Substitutions in a minibinder against a bacterial DUF5348 domain-containing protein

Target sequence: MAEEKEILVWTYSGYKADERPLRFNLEGRDFAVMEIVDRWYGERHDYFKVVADDAETYLIKWDRVGDVWYGERKTRS

Starting binder sequence: SEHIFRFAFSLLDYNDKDMVIPVILDSISAFRRAGLEKEVYELAENYKNMSSEELKNALIELREKFRAA

Predicted complex (target, then binder):
């Protein structure tokens, strides 16, 4: 069952709302962002495809309207 | 813009149909302006019955219609 989860994200922008994720907590587990491999800005969300310190890829997104972050692990098939 | 499709196709590299459709929907105003709103909602309703190859082909068709508009 693949589904996105609400997550906690720590960003560089302690000063500005130009959000780049540095760390996130997904389902109680902490991850460091090692690389942002792609990003895309939708009408309501900012999307980030990242590689974390477990070498896995995650899609995380920021709902600019709700000011909430969501994330999920991308499983290769 | 073509950024929508580039990002959407990149998600199909993971065979994750459920992530592609939200990206397309998060661009609905662009598709509405192109006269393709109905095509987008129809895709959003039907994608779970499609293989990843079928979804890829539908996105290619959507992209060509978007370019032609």
């Amino acid at each position: 069952m693949a589904e996105e989860k609400e997550i906690l994200v720590w960003t560089y922008s302690g000063y500005k709302a130009d959000e780049r994720p540095l760390r996130f907590n997904l389902e109680g587990r902490d991850f460091a962002v090692m690389e942002i491999v792609d990003r895309w800005y939708g009408e309501r969300h900012d999307y980030f495809k990242v590689v974390a310190d477990d070498a896995e890829t995650y899609l995380i997104k920021w709902d600019r309207v709700g000011d909430v972050w969501y994330g999920e692990r991308k499983t290769r098939s | 813009s073509e950024h929508i499709f580039r990002f959407a196709f990149s998600l199909l590299d993971y065979n994750d149909k459920d992530m592609v459709i939200p990206v397309i929907l998060d661009s609905i105003s662009a598709f509405r302006r192109a006269g393709l709103e109905k095509e987008v909602y129809e895709l959003a309703e039907n994608y779970k019955n499609m293989s990843s190859e079928e979804l890829k082909n539908a996105l290619i068709e959507l992209r060509e219609k978007f370019r032609a508009a």

All structures and outcomes described here were predicted by computation, and none was measured.

(1) E54D ranked about the same as the starting binder, which remained the template, meaning the best design so far. The position lay in binder helix 4, where neither glutamate nor the shorter aspartate made steady contact with the target.

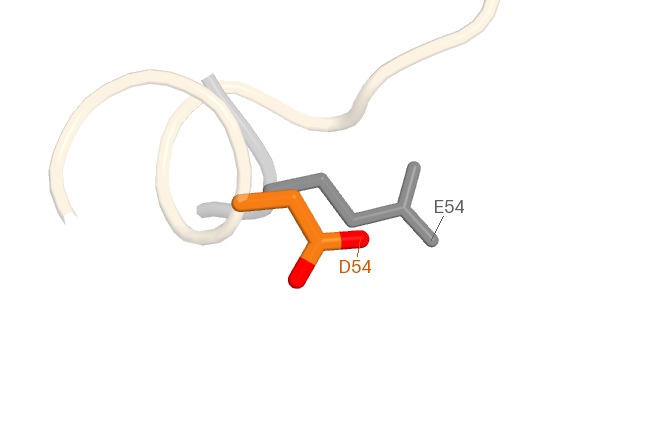
E54D with the old side chain in gray and the new in orange; target residues, blue in the close-ups, are too distant to be drawn here. Throughout, dashed lines are the polar contacts of just the one model drawn; some don't hold up in repeat predictions, and the text doesn't count them.

(2) S27N weakened predicted binding and was dropped. S27, in binder helix 2, had rested against target W40, whereas the asparagine design could not be placed reliably on the target. The larger side chain may have been hard to accommodate beside the indole ring.

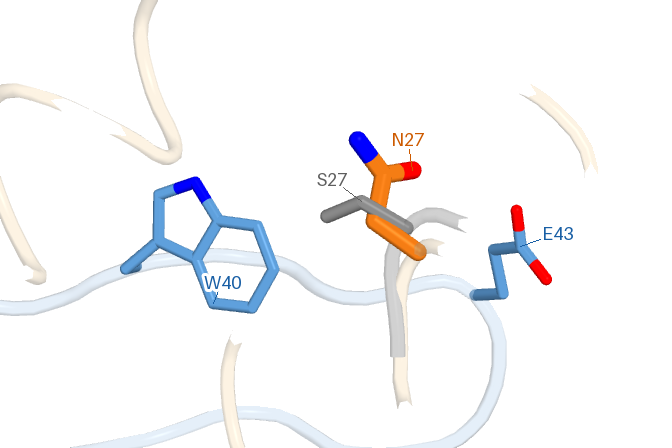
S27N with target W40 and E43.

(3) L11D ranked worse than the template. L11, in binder helix 1, had only grazed target L59, and the modelled complex became uncertain with aspartate. A charge beside this hydrophobic residue was probably unfavorable, and aspartate is also a poorer helix former than leucine.

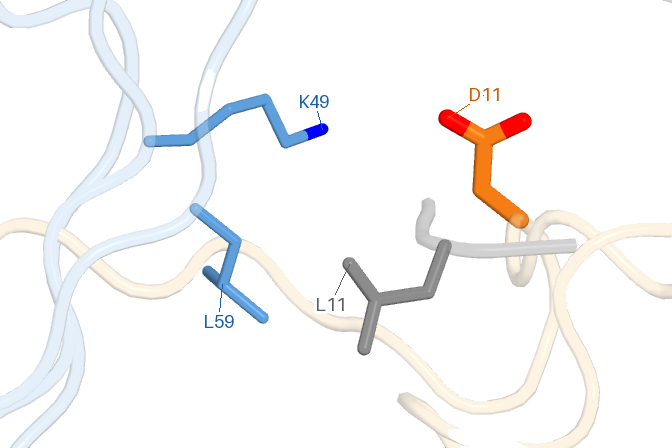
L11D laid onto the earlier design's pose, with target K49 and L59.

(4) The predicted effect of F7I was negative. From helix 1, binder F7 had lain against D38, W40, Y47 and L59 on the target's strands, and the isoleucine design had no dependable placement. Isoleucine is hydrophobic too, but its short, branched shape presumably could not cover this surface as a flat ring did.

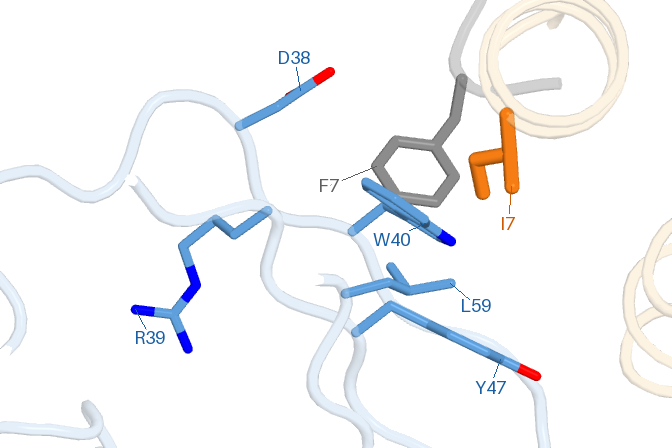
F7I with target D38, R39, W40, Y47 and L59.

(5) S29K left predicted binding essentially unchanged and was not kept. S29, in binder helix 2, had made both backbone and side-chain hydrogen bonds to E43 in a target loop. Lysine retained the backbone bond and leaned against E43, while the backbone of binder A30 gained a bond to the same residue. The hydroxyl therefore seemed replaceable.

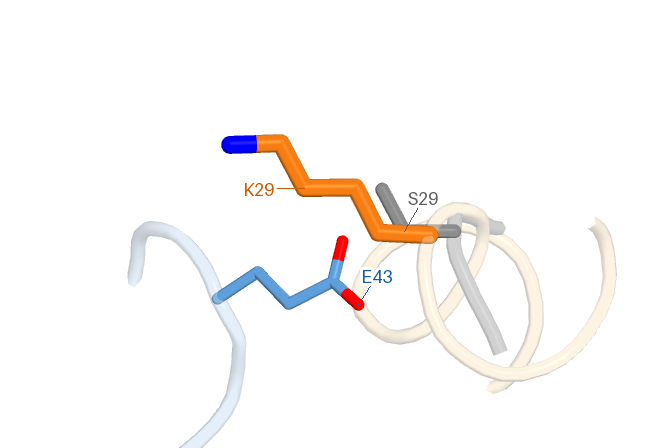
S29K with target E43.

(6) A8L ranked better and became the template. Neither residue at this helix 1 position touched the target steadily. Elsewhere, binder S27 gained a hydrogen bond to target W40, while binder V23 and D26 lost contact with that ring. Leucine may have adjusted the packing of the binder's own helices, but the contacts did not establish the cause of the gain.

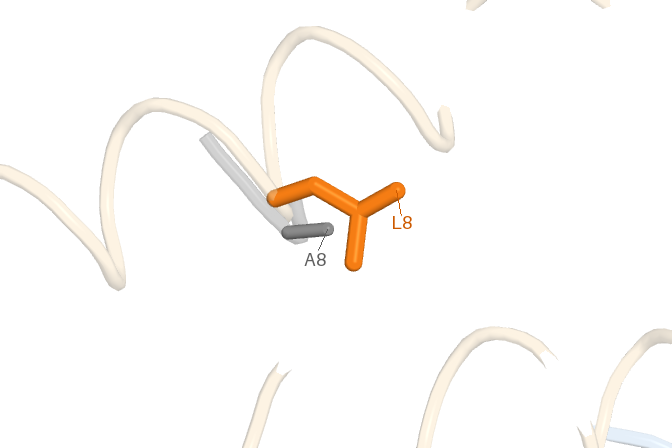
A8L, with no target residue near enough to be drawn.

(7) With V23E, the modelled interaction became much weaker. V23, in binder helix 2, had sat against target Y47, and the glutamate design could not be positioned with confidence. The likely cost was that of putting a carboxylate, which prefers water, where a compact nonpolar group had covered an aromatic ring.

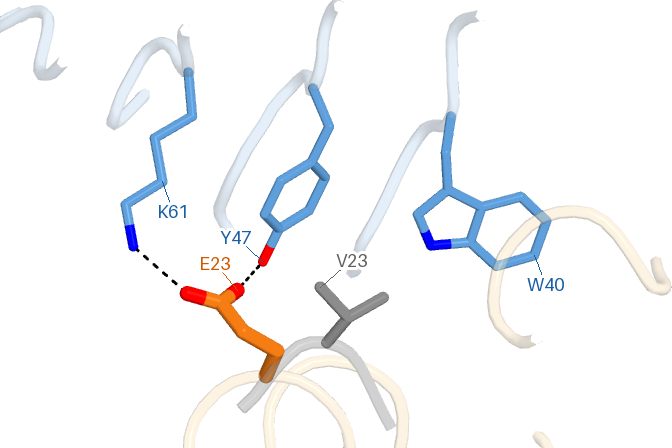
V23E with target W40, Y47 and K61.

(8) S27D ranked worse than the template. Binder D27 still touched target W40, but it lost the serine's hydrogen bond and brought a negative charge close to target E43. Repulsion may have added to the cost of a larger side chain.

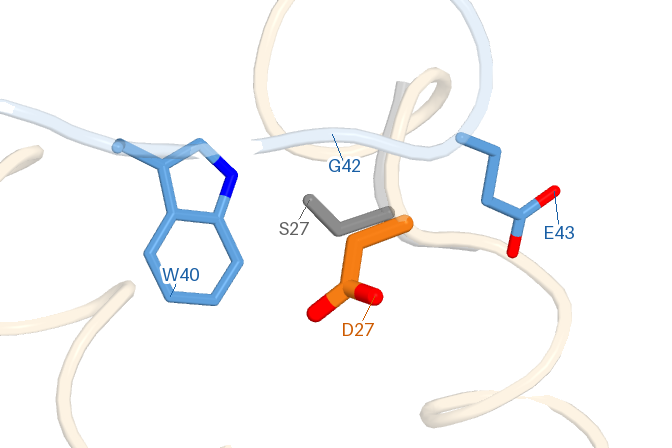
S27D with target W40, G42 and E43.

(9) Y14K had no clear predicted effect, so tyrosine was retained. Y14, in binder helix 1, had contacted target K49, T57, K74 and R76, with a hydrogen bond to R76. Lysine only brushed K49, T57 and K74, and binder N15 lost contact with target S77. Meanwhile, binder S10 gained a backbone hydrogen bond to target K49 and binder L11 settled against target L59, which may have offset the losses.

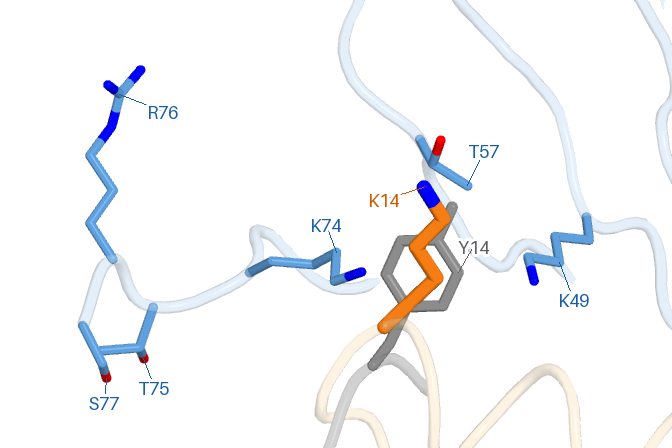
Y14K with target K49, T57, K74, T75, R76 and S77.

(10) Predicted binding was weaker with S27K. The binder serine's hydrogen bond to target W40 gave way to an uncertain complex. Although lysine could in principle pair with nearby target E43, it brought no benefit, suggesting that size mattered more here than charge.

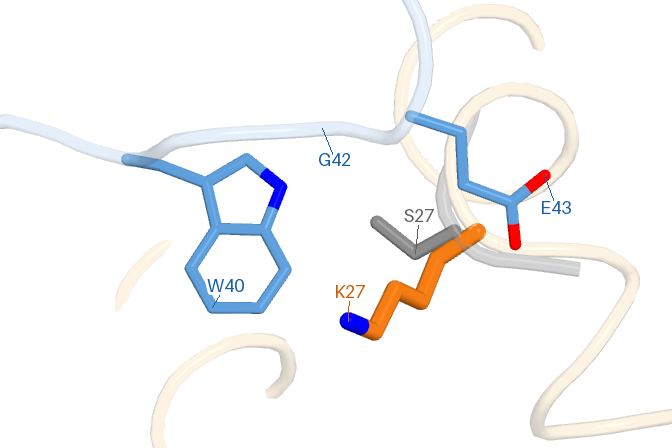
S27K with target W40, G42 and E43.

(11) S27W also ranked below the template. Replacing the small hydrogen-bonding partner of target W40 with a bulky ring left the binder without a reliable placement. Amide, acidic, basic and aromatic replacements had now all fared worse, consistent with limited room at this position.

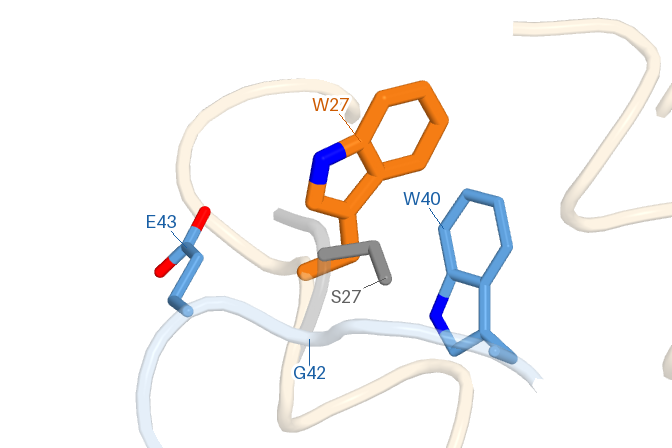
S27W with target W40, G42 and E43.

(12) F7M had a strongly negative predicted effect. In the template, binder F7 lay against target D38, R39, W40 and Y47, and no trustworthy arrangement emerged with methionine. Together with F7I, this suggested that the site needed the shape and rigidity of an aromatic ring as well as hydrophobicity.

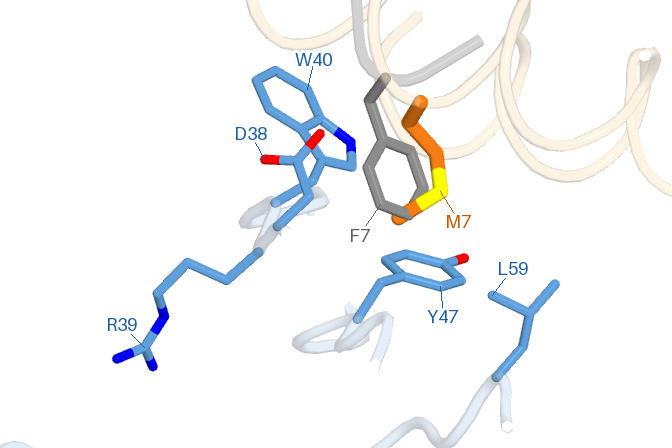
F7M with target D38, R39, W40, Y47 and L59.

(13) R6Y ranked level with the template and was not carried forward. R6, in binder helix 1, had formed a salt bridge with target D38, and tyrosine rested against the same residue instead. Either the salt bridge contributed little or the ring's contact made up for it.

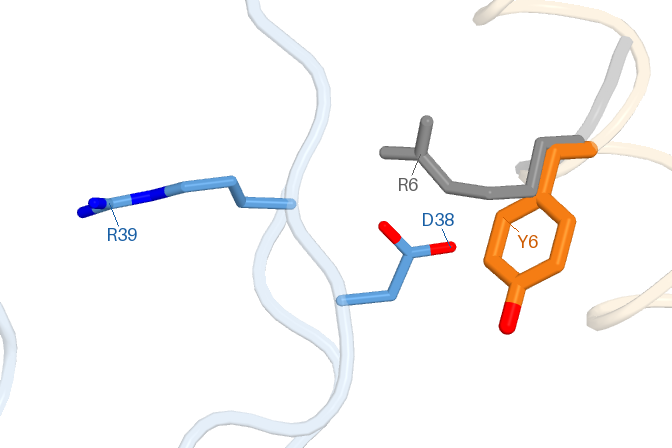
R6Y with target D38 and R39.

(14) S10L strengthened predicted binding, making A8L/S10L the template. S10, in binder helix 1, had hydrogen-bonded to target K49, whereas leucine nestled against target V37 and K49. Binder L11 also gained contact with target L59 and binder D16 formed a salt bridge with K49, although binder Y14 lost contact with target K74. Leucine probably suited the site because both valine and the hydrocarbon stem of lysine offer nonpolar surface.

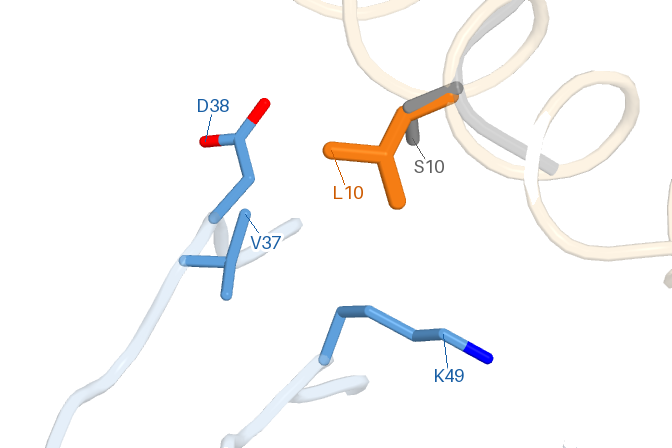
S10L with target V37, D38 and K49.

(15) P22E ranked far better and was added to the template. P22, in binder helix 2, had made only glancing contact with target Y47. Glutamate formed a salt bridge with target K61, despite lying near the like charge of target E4. Binder Y14 gained contacts with target K74 and T75, and binder M19 with target Y47, while the bridge between binder D16 and target K49 was lost. The new charge pair was a plausible source of the gain, though removing proline may also have changed the helix.

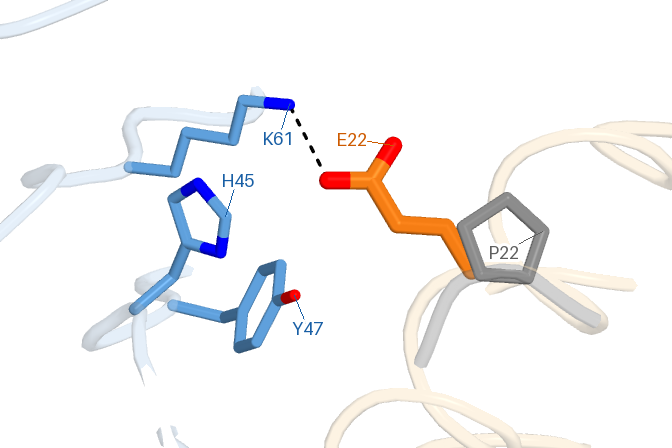
P22E with target H45, Y47 and K61.

(16) D26W made the modelled interaction much weaker. D26, in binder helix 2, had fitted against the target's G42–R44 loop, hydrogen-bonding to the backbone of E43, R44 and H45 and to the side chains of H45 and Y47. Its own backbone also bonded to that of target E43. The tryptophan design had no reliable placement, probably because a large ring could not reproduce the carboxylate's network.

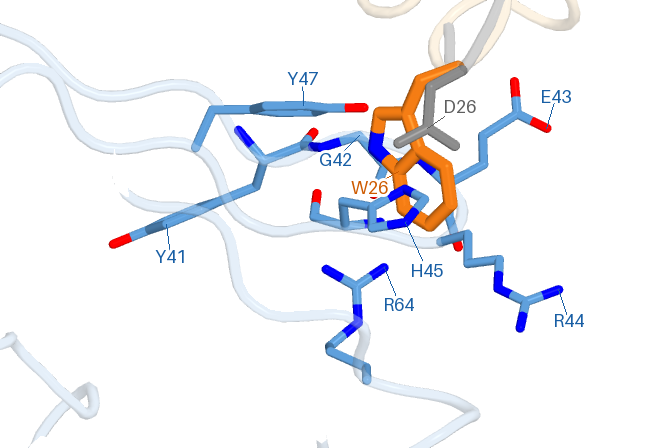
D26W laid onto the earlier design's pose, with target Y41, G42, E43, R44, H45, Y47 and R64.

(17) E22L ranked far worse than the template. The salt bridge to target K61 disappeared, and leucine barely reached target Y47 and K61. A new contact between binder L10 and target D38 did not compensate. Because leucine forms helices well, the result suggested that glutamate's advantage came from its charge pairing rather than merely from the absence of proline.

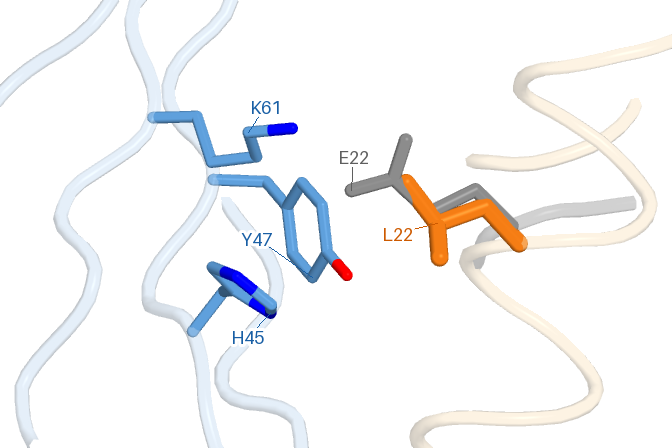
E22L with target H45, Y47 and K61.

(18) Predicted binding was far weaker with D26P, and the complex could not be modelled with confidence. Proline lacks the carboxylate that had engaged the target's loop, H45 and Y47, and it can also distort a helix. As with D26W, loss of the hydrogen-bond network was a likely cause.

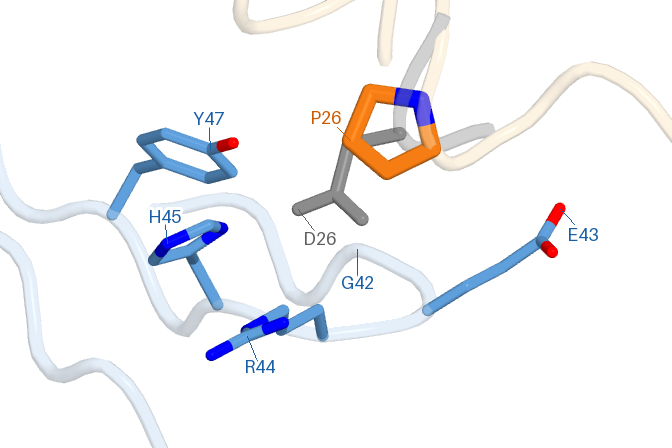
D26P laid onto the earlier design's pose, with target G42, E43, R44, H45 and Y47.

The best design overall was design 15, carrying A8L/S10L/P22E. It ranked far better than the starting binder, and its interface was predicted with confidence.

Final binder sequence: SEHIFRFLFLLLDYNDKDMVIEVILDSISAFRRAGLEKEVYELAENYKNMSSEELKNALIELREKFRAA

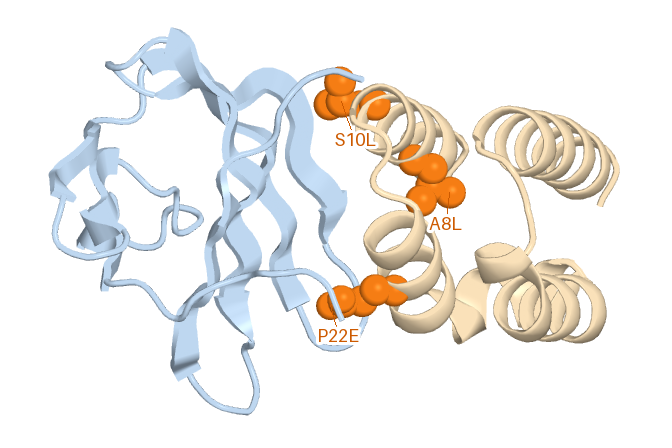
The final complex, with the target in pale blue, the binder in pale orange and side chains that differ from the start as orange spheres.

The predictions favored a binder that covered the target's W40, Y47 and L59 with nonpolar side chains. This called for an aromatic ring at binder position 7, with V23 and L11 nearby. Leucine was also preferred at position 10, against target K49, and at position 8, where its effect appeared indirect. Around this patch, the predictions favored aspartate at binder position 26 to hydrogen-bond with the target's E43–H45 backbone and Y47, glutamate at 22 to pair with target K61, and a small serine at 27 beside target W40. Binder positions 6, 14, 29 and 54 each tolerated the one substitution tried. The changes to avoid were acidic residues at binder positions 11 and 23, nonaromatic replacements for F7, larger side chains at 27, and loss of the carboxylate at 22 or 26.